# A small helical binder for a glutamate dehydrogenase

How does a small protein grip a surface where greasy side chains lie among lysines and glutamates? It has to cover the nonpolar parts without stranding charged groups away from water. That is the problem at this site on the NAD-specific glutamate dehydrogenase of *Caminibacter mediatlanticus*. All structures and binding outcomes here come from computation, and none from measurement.

The target sequence: MKARYEYAKKGGNINLDSIDNSAGVNISDYEVNMKIILNKLVDEKKLTENYKNNILKELTNEVVKKVLTNSSLQSKHLSIKNPTKEEIINILNILDNTDFFKREYFYLPNNDSIDLIFKNNKIIRPAYAIIMLYNKIYKKRYLLKNNLATDEKYLFEYFPKTFVKMFRNEILNHPLKKEIIATQMVK

The 63-residue starting binder: SAFTEEEWDLLAEYNNMAKSQGRKIDPEANLAWLEEHADESEEMRKIYEAHRKFAIRNGVIEE

Predicted structure:
């Protein structure tokens, strides 16, 4: 995970601010999204600061488990999938038309040289990881732009089960509701 | 997790009841109220015990 994160961060330097500004959906911190709800309740005097801190502490292990599960599923996806050269070219052509992706910043070849990122008819893992990362960003933006991130089941899937039991109504009114839904839809 | 699924349900049940009554969710006040009402039913006693465990674990009270 760290090496892949550093690769993505390094390779995305030019687009980092654009991605952050245009894709408020890069909220990956479960604690931040829980704090948005809990801080509002504290501000409204419906919950003490002490209880907020205690709840966050008690949910830490469940959050760690969700992060590890997400990382494991992503790693498994990259190991099992074997997209064709045509499928990769189609994704890259779509990404070329975005404002957050340029092949040269990730050392990705043009279509005529696509064989450079394949070995034994299998895409090399570092290239595949970058292409899939940006394909997810593209899909999230598409869902948000077209108002397709509306299924509330994804809100309840995102938050720890216990947090949902305690704060269901507050979750339904979350200010980043659509962004959270889009994130879950593209997982 | 330090709490079983049943213990979390008991914690959530009281918090949801307190919210429906317009009461602030406060661990010390929650425990005091539950202690006063723990003998009213087996269910209330179980809720009290879950909140007591939460309070001890989080330093709200000593054992």
């Amino acid at each position: 995970m760290k090496a892949r994160y550093e690769y993505a961060k390094k390779g995305g330097n030019i687009n980092l601010d654009s991605i952050d500004n245009s894709a408020g959906v890069n909220i990956s911190d479960y604690e931040v999204n829980m704090k948005i709800i809990l801080n509002k309740l504290v501000d409204e005097k419906k919950l003490t600061e002490n209880y907020k801190n205690n709840i966050l502490k008690e949910l830490t292990n469940e959050v760690v488990k969700k992060v590890l599960t997400n990382s494991s599923l992503q790693s498994k996806h990259l190991s099992i999938k074997n997209p064709t050269k045509e499928e990769i070219i189609n994704i890259l052509n779509i990404l070329d038309n975005t404002d957050f992706f340029k092949r040269e910043y990730f050392y990705l070849p043009n279509n005529d040289s696509i064989d450079l990122i394949f070995k034994n008819n299998k895409i090399i893992r570092p290239a595949y990881a970058i292409i899939m990362l940006y394909n997810k960003i593209y899909k999230k933006r598409y869902l948000l732009k077209n108002n397709l991130a509306t299924d509330e089941k994804y809100l309840f899937e995102y938050f720890p089960k216990t947090f949902v039991k305690m704060f269901r109504n507050e979750i339904l009114n979350h200010p980043l509701k659509k962004e959270i839904i889009a994130t879950q839809m593209v997982k | 997790s330090a709490f079983t699924e049943e213990e979390w349900d008991l914690l959530a049940e009281y918090n949801n009841m307190a919210k429906s009554q317009g009461r602030k969710i406060d661990p010390e006040a929650n425990l005091a109220w539950l202690e006063e009402h723990a003998d009213e039913s087996e269910e209330m006693r179980k809720i009290y015990e879950a909140h007591r465990k939460f309070a001890i674990r989080n330093g709200v009270i000593e054992e």

The binder's first helix lies against target Lys165 and Met166, its third faces target Ile55 and Glu58, and the loop after its first helix follows target Lys45 to Thr48. Every mutation is in the binder, and each variant is compared with the parent sequence, the best design up to that point.

## The second and third helices

What does P27D/F54M/N58A do? It is predicted to weaken binding, and the variant has no reliable bound structure. In the parent sequence, Pro27 and Phe54 both rest on target Tyr51, Phe54 also reaches Asn54, Ile55 and Glu58, and Asn58 hydrogen-bonds to Glu58. The variant adds a charge, trades a rigid ring for a flexible chain and removes an amide. Any of these could be responsible.

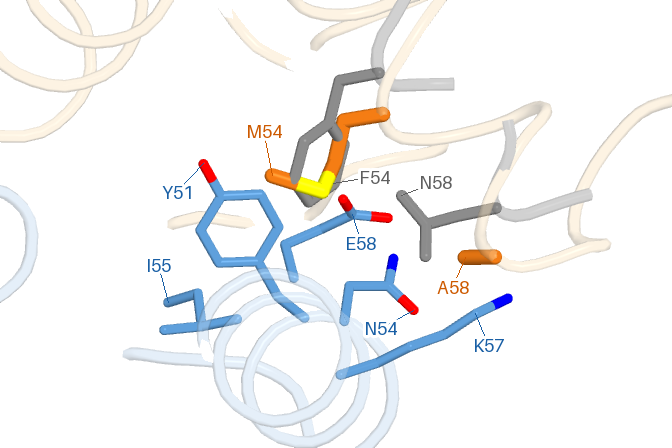
F54M and N58A near target Tyr51, Asn54, Ile55 and Glu58, with old side chains gray, new ones orange and target residues blue. The close-ups each come from a single predicted structure, whose polar contacts are dashed; the text goes by what most predictions agree on, which may be fewer bonds.

How about I47M, in the third helix? This mutation is predicted to strengthen binding and is carried forward. Neither side chain makes lasting contact with the target. Elsewhere, binder Trp8 gains packing on target Ile55, while Glu5 loses its salt bridge to target Lys161 and Arg57 stops packing on Glu58. The effect may be indirect, through how the binder's helices settle together.

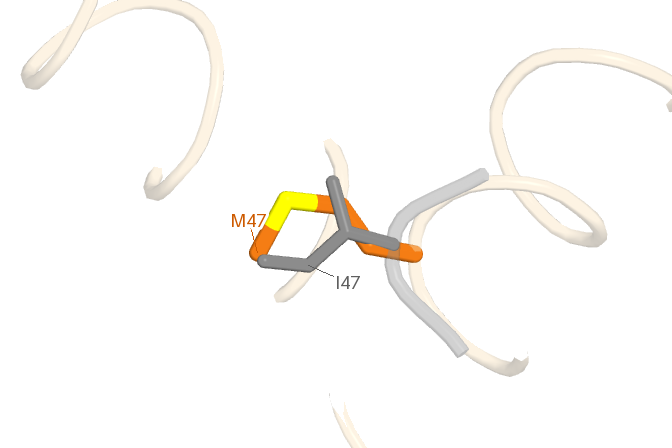
I47M, with no target residue close enough to draw.

## The first helix and the loop beyond it

What happens with L11I/N15Q/K19Y? The trio is predicted to destabilize the complex severely, leaving its geometry uncertain. Leu11 only grazes target Met166, but Asn15 hydrogen-bonds to Tyr51, and Lys19 engages both the Met166 backbone and the charge of Glu170. Tyrosine cannot form that salt bridge, and glutamine may overshoot Tyr51, though their effects cannot be separated.

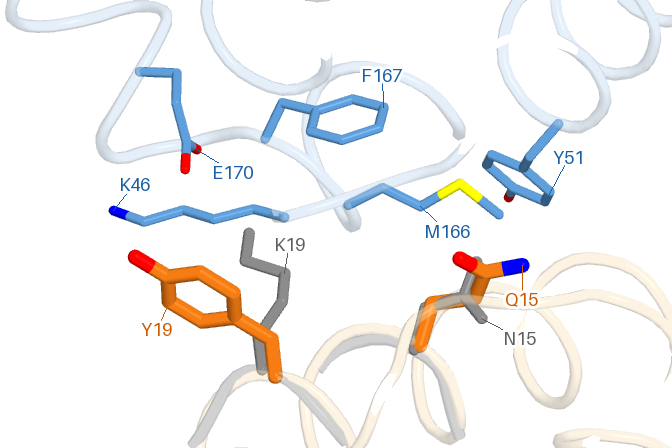
K19Y and N15Q, overlaid on the parent sequence's pose, near target Tyr51, Met166 and Glu170.

And K24P, in the loop? Proline is predicted to boost binding and joins the parent sequence. Lys24 lies across target Lys45 through Thr48, whereas Pro24 just brushes Lys45 and Lys46. Other binder residues gain: Asp26 hydrogen-bonds to target Thr48, Pro27 packs on Asn50, and Glu5 recovers its bridge to Lys161. Proline may stiffen the loop in a useful shape, and it also removes a positive charge beside two target lysines.

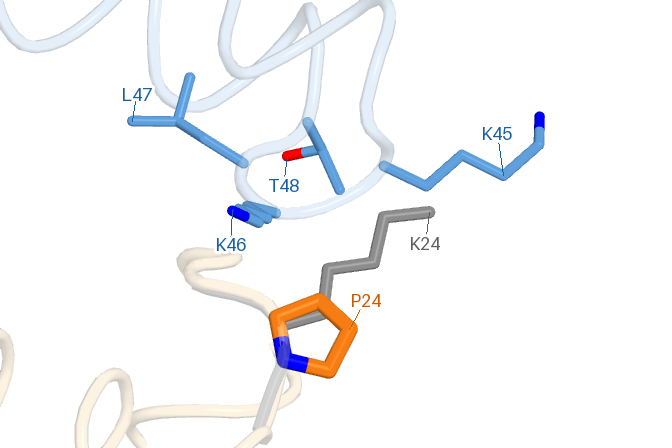
K24P beside target Lys45, Lys46, Leu47 and Thr48.

What about P27V, where the second helix begins? Predicted binding is essentially unchanged, so proline stays. Valine keeps the contact with target Tyr51 but gives up Asn50, and binder Glu5 loses its bridge to Lys165. A compact nonpolar group against the tyrosine seems sufficient.

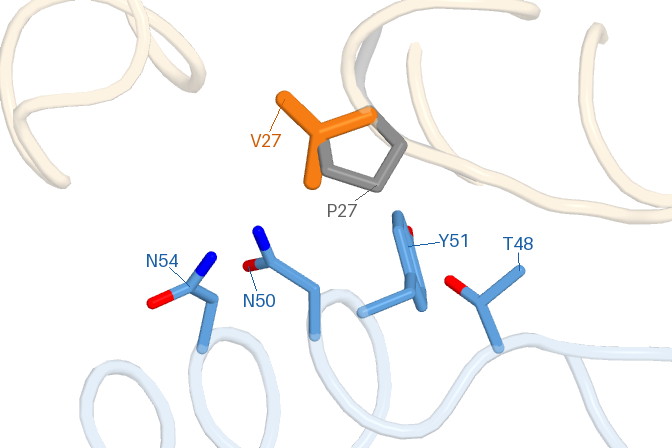
P27V near target Asn50 and Tyr51.

## Around target Glu58

How does R57D fare? It is predicted to diminish binding sharply, and no dependable pose emerges. Binder Arg57 forms a salt bridge with target Glu58. Aspartate replaces that attraction with a like charge, a plausible reason for the loss.

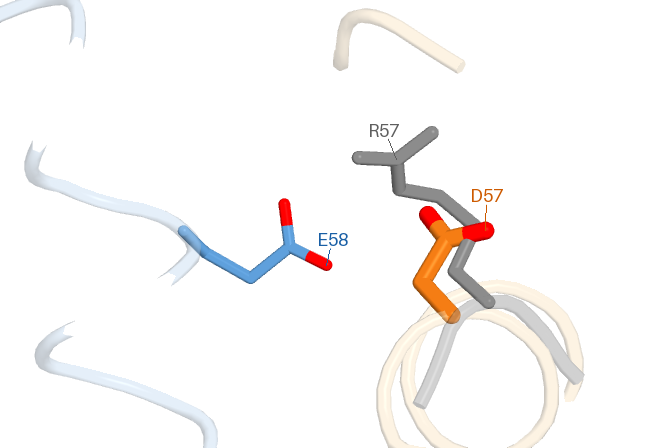
R57D, overlaid on the parent sequence's pose, opposite target Glu58.

What follows from F54S? The complex is predicted to be greatly destabilized, with no trustworthy placement for the binder. Phe54 spans target Tyr51, Asn54, Ile55 and Glu58, successive turns of one helix. Small, polar serine probably leaves that patch uncovered and may also loosen the binder's own packing.

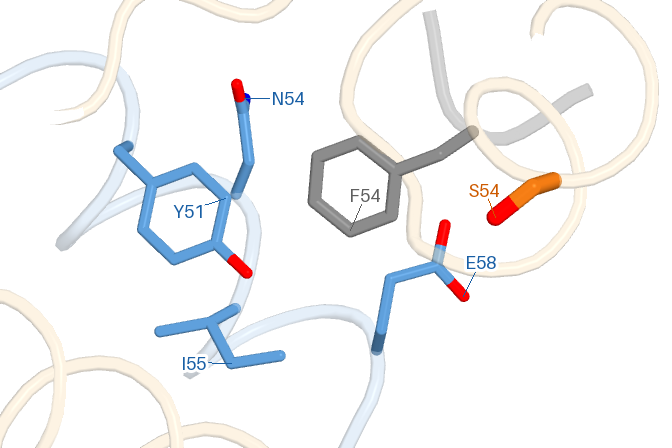
F54S, overlaid on the parent sequence's pose, facing target Tyr51, Asn54, Ile55 and Glu58.

## Beside target Lys165 and Tyr51

What does N16D bring? Predicted binding holds about level, and the mutation is not kept. Asn16 hydrogen-bonds to the backbone of target Lys165, while aspartate, which lacks the amide donor, finds no stable partner. Packing also drops away between binder Trp8 and target Leu59, Ala12 and Met166, and Phe54 and Ile55. The hydrogen bond appears dispensable.

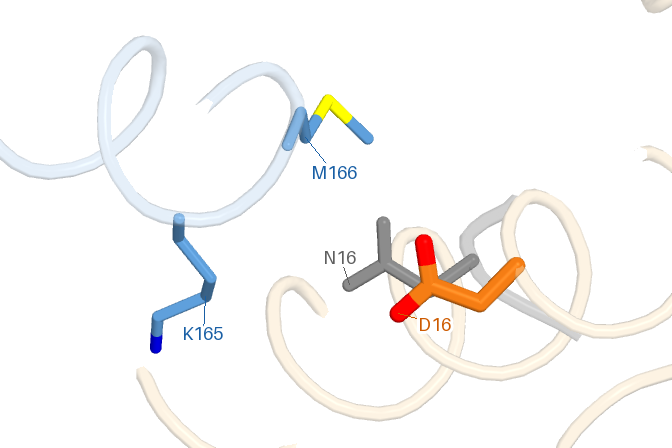
N16D near target Lys165 and Met166.

What comes of N16K/I25L/H37R? Together they are predicted to stabilize the complex, and all three enter the parent sequence. Leu25 does what isoleucine did, packing on target Leu47 and Tyr51 while its backbone hydrogen-bonds to the backbone of Lys46 and Thr48. Lys16 gives up the bond to Lys165, and position 37 has no steady target contact before or after.

Binder Pro24 now packs on target Lys46, but Glu5's bridge to Lys165 goes, as do the contacts of Ala12 and Lys19 with Met166. These shifts do not clearly explain the gain, and no single mutation can claim it.

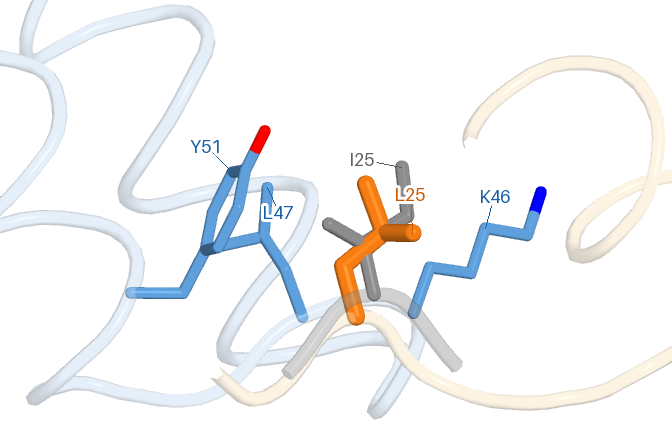
I25L beside target Lys46, Leu47 and Tyr51.

## The first helix and its flanks

Where does F3W/L11F/R57L lead? Binding is predicted to weaken greatly, and the model cannot place the binder with confidence. Phe3 packs on target Glu58, Arg57 pairs with its charge, and Leu11 skims Met166. Losing the salt bridge would fit the R57D result, but the two bulkier side chains could also crowd the interface.

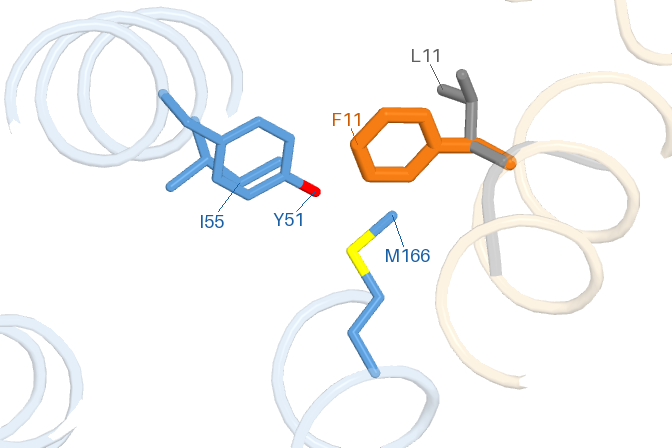
L11F, overlaid on the parent sequence's pose, near target Tyr51, Ile55 and Met166.

And E5R/A12G/D26S? This set is predicted to diminish binding steeply, with no convincing bound arrangement. In the parent sequence, Glu5 pairs with target Lys161, Ala12 sits against Lys165, and Asp26 packs on and hydrogen-bonds to Thr48. Arginine could repel the lysine, glycine tends to loosen helices, and serine may fall short of the threonine. Their individual shares are unknown.

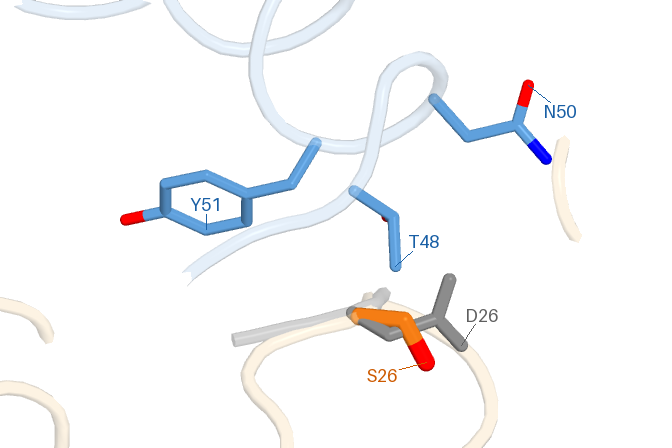
D26S, overlaid on the parent sequence's pose, near target Thr48, Asn50 and Tyr51.

## The interface rim

What does one extra methylene do in N58Q? It is predicted to destabilize the complex markedly. Glutamine keeps asparagine's packing on target Asn54 and hydrogen bond to Glu58, and adds packing on Lys57 and Glu58. Binder Glu5, Phe54 and Arg57 also pick up contacts, with Lys165, Tyr51 and Glu58 respectively. None of this explains the loss, a reminder that more contact need not mean a better design.

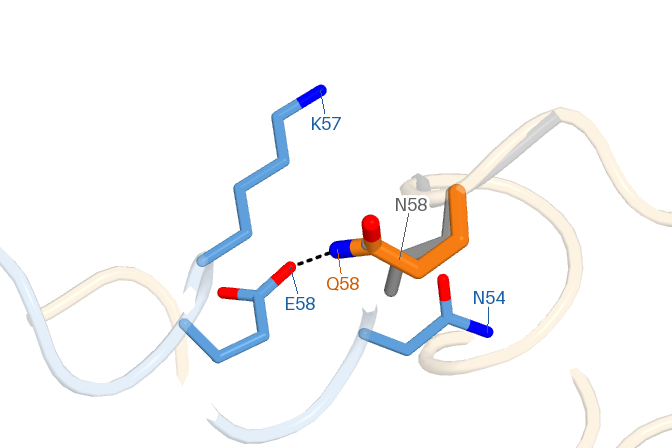
N58Q beside target Asn54, Lys57 and Glu58.

How does Y14F turn out? Removing this first-helix hydroxyl is predicted to weaken binding. Neither ring touches the target consistently, yet binder Trp8 loses its packing on target Ile55. The tyrosine may support the binder's shape, though the contacts do not show how.

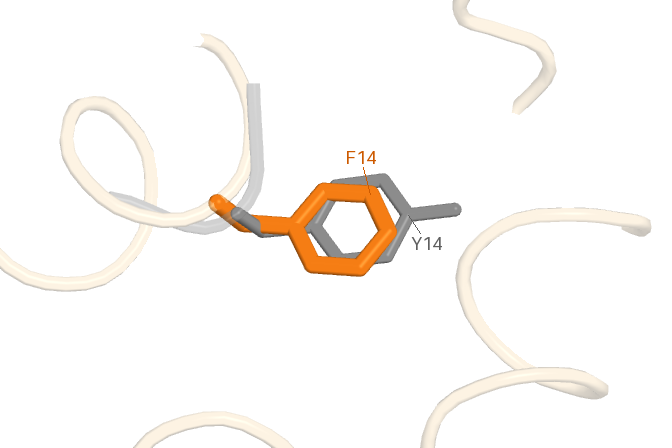
Y14F, with no target residue near enough to show.

## Along the target's loop

What is the effect of L25Y? A large drop in binding is predicted, and the pose becomes unreliable. Leu25 nestles against target Leu47 and Tyr51 while its backbone pairs with Lys46 and Thr48. Isoleucine makes the same contacts, so this spot seems to suit a medium aliphatic side chain. A bulky phenol may push the two backbones apart.

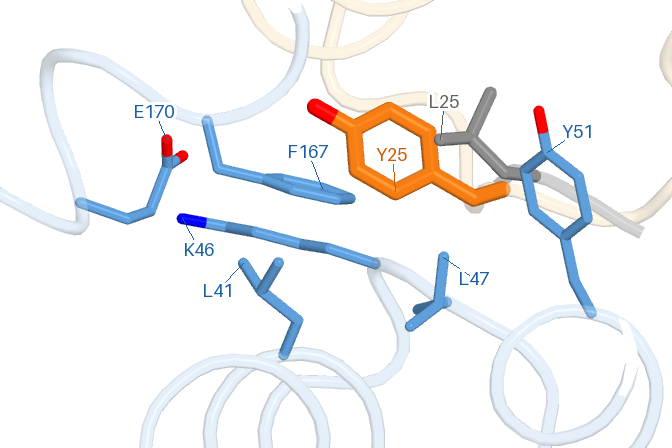
L25Y among target Leu41, Lys46, Leu47, Tyr51, Phe167 and Glu170.

What about D9V/D26F/N58H? These mutations are predicted to diminish binding heavily, without a credible docked structure. Each replaces a polar partner: Asp9 pairs with target Lys165, Asp26 hydrogen-bonds to Thr48, and Asn58 to Glu58. Valine and phenylalanine cannot make such side-chain bonds, and histidine changes the geometry, but the loss cannot be pinned on one.

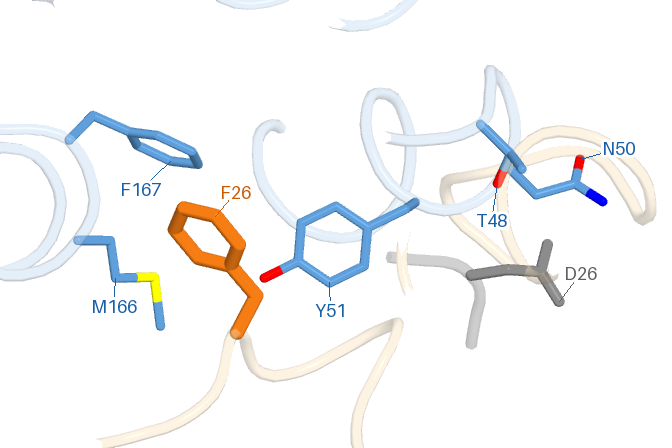
D26F, overlaid on the parent sequence's pose, near target Thr48, Asn50 and Tyr51.

## The whole interface

The best design carries N16K/K24P/I25L/H37R/I47M. It is predicted to bind far more strongly than the starting binder, with a confidently modelled interface.

Its sequence: SAFTEEEWDLLAEYNKMAKSQGRPLDPEANLAWLEERADESEEMRKMYEAHRKFAIRNGVIEE

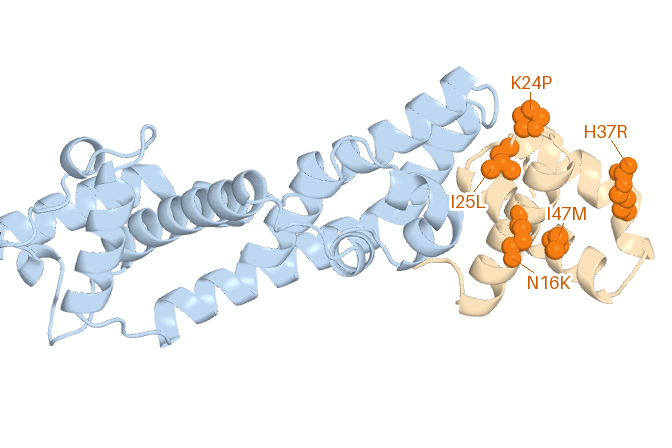
The final complex, with the target pale blue, the binder pale orange and side chains that differ from the start as orange spheres.

The predictions favor a nonpolar center. On the binder, that means a large ring at Phe54 over target Ile55, a medium aliphatic residue at 25 against Leu47 and Tyr51, and proline or valine at 27. Trp8 covers target Ile55, Thr162 and Met166, though it is never varied. Pro24, Met47 and Tyr14 are also preferred, perhaps for shaping the binder, while position 16 needs no hydrogen bond to the target.

Around that center, the predictions favor matched polar partners, most clearly binder Arg57 and Asn58 at target Glu58. The best design also pairs its Glu5, Asp9 and Lys19 with target Lys161, Lys165 and Glu170, and its Asn15 and Asp26 with Tyr51 and Thr48, although these five are only tested in combinations. The changes to avoid are a negative charge at binder position 57, a small polar residue at 54, a bulky ring at 25 and a longer amide at 58.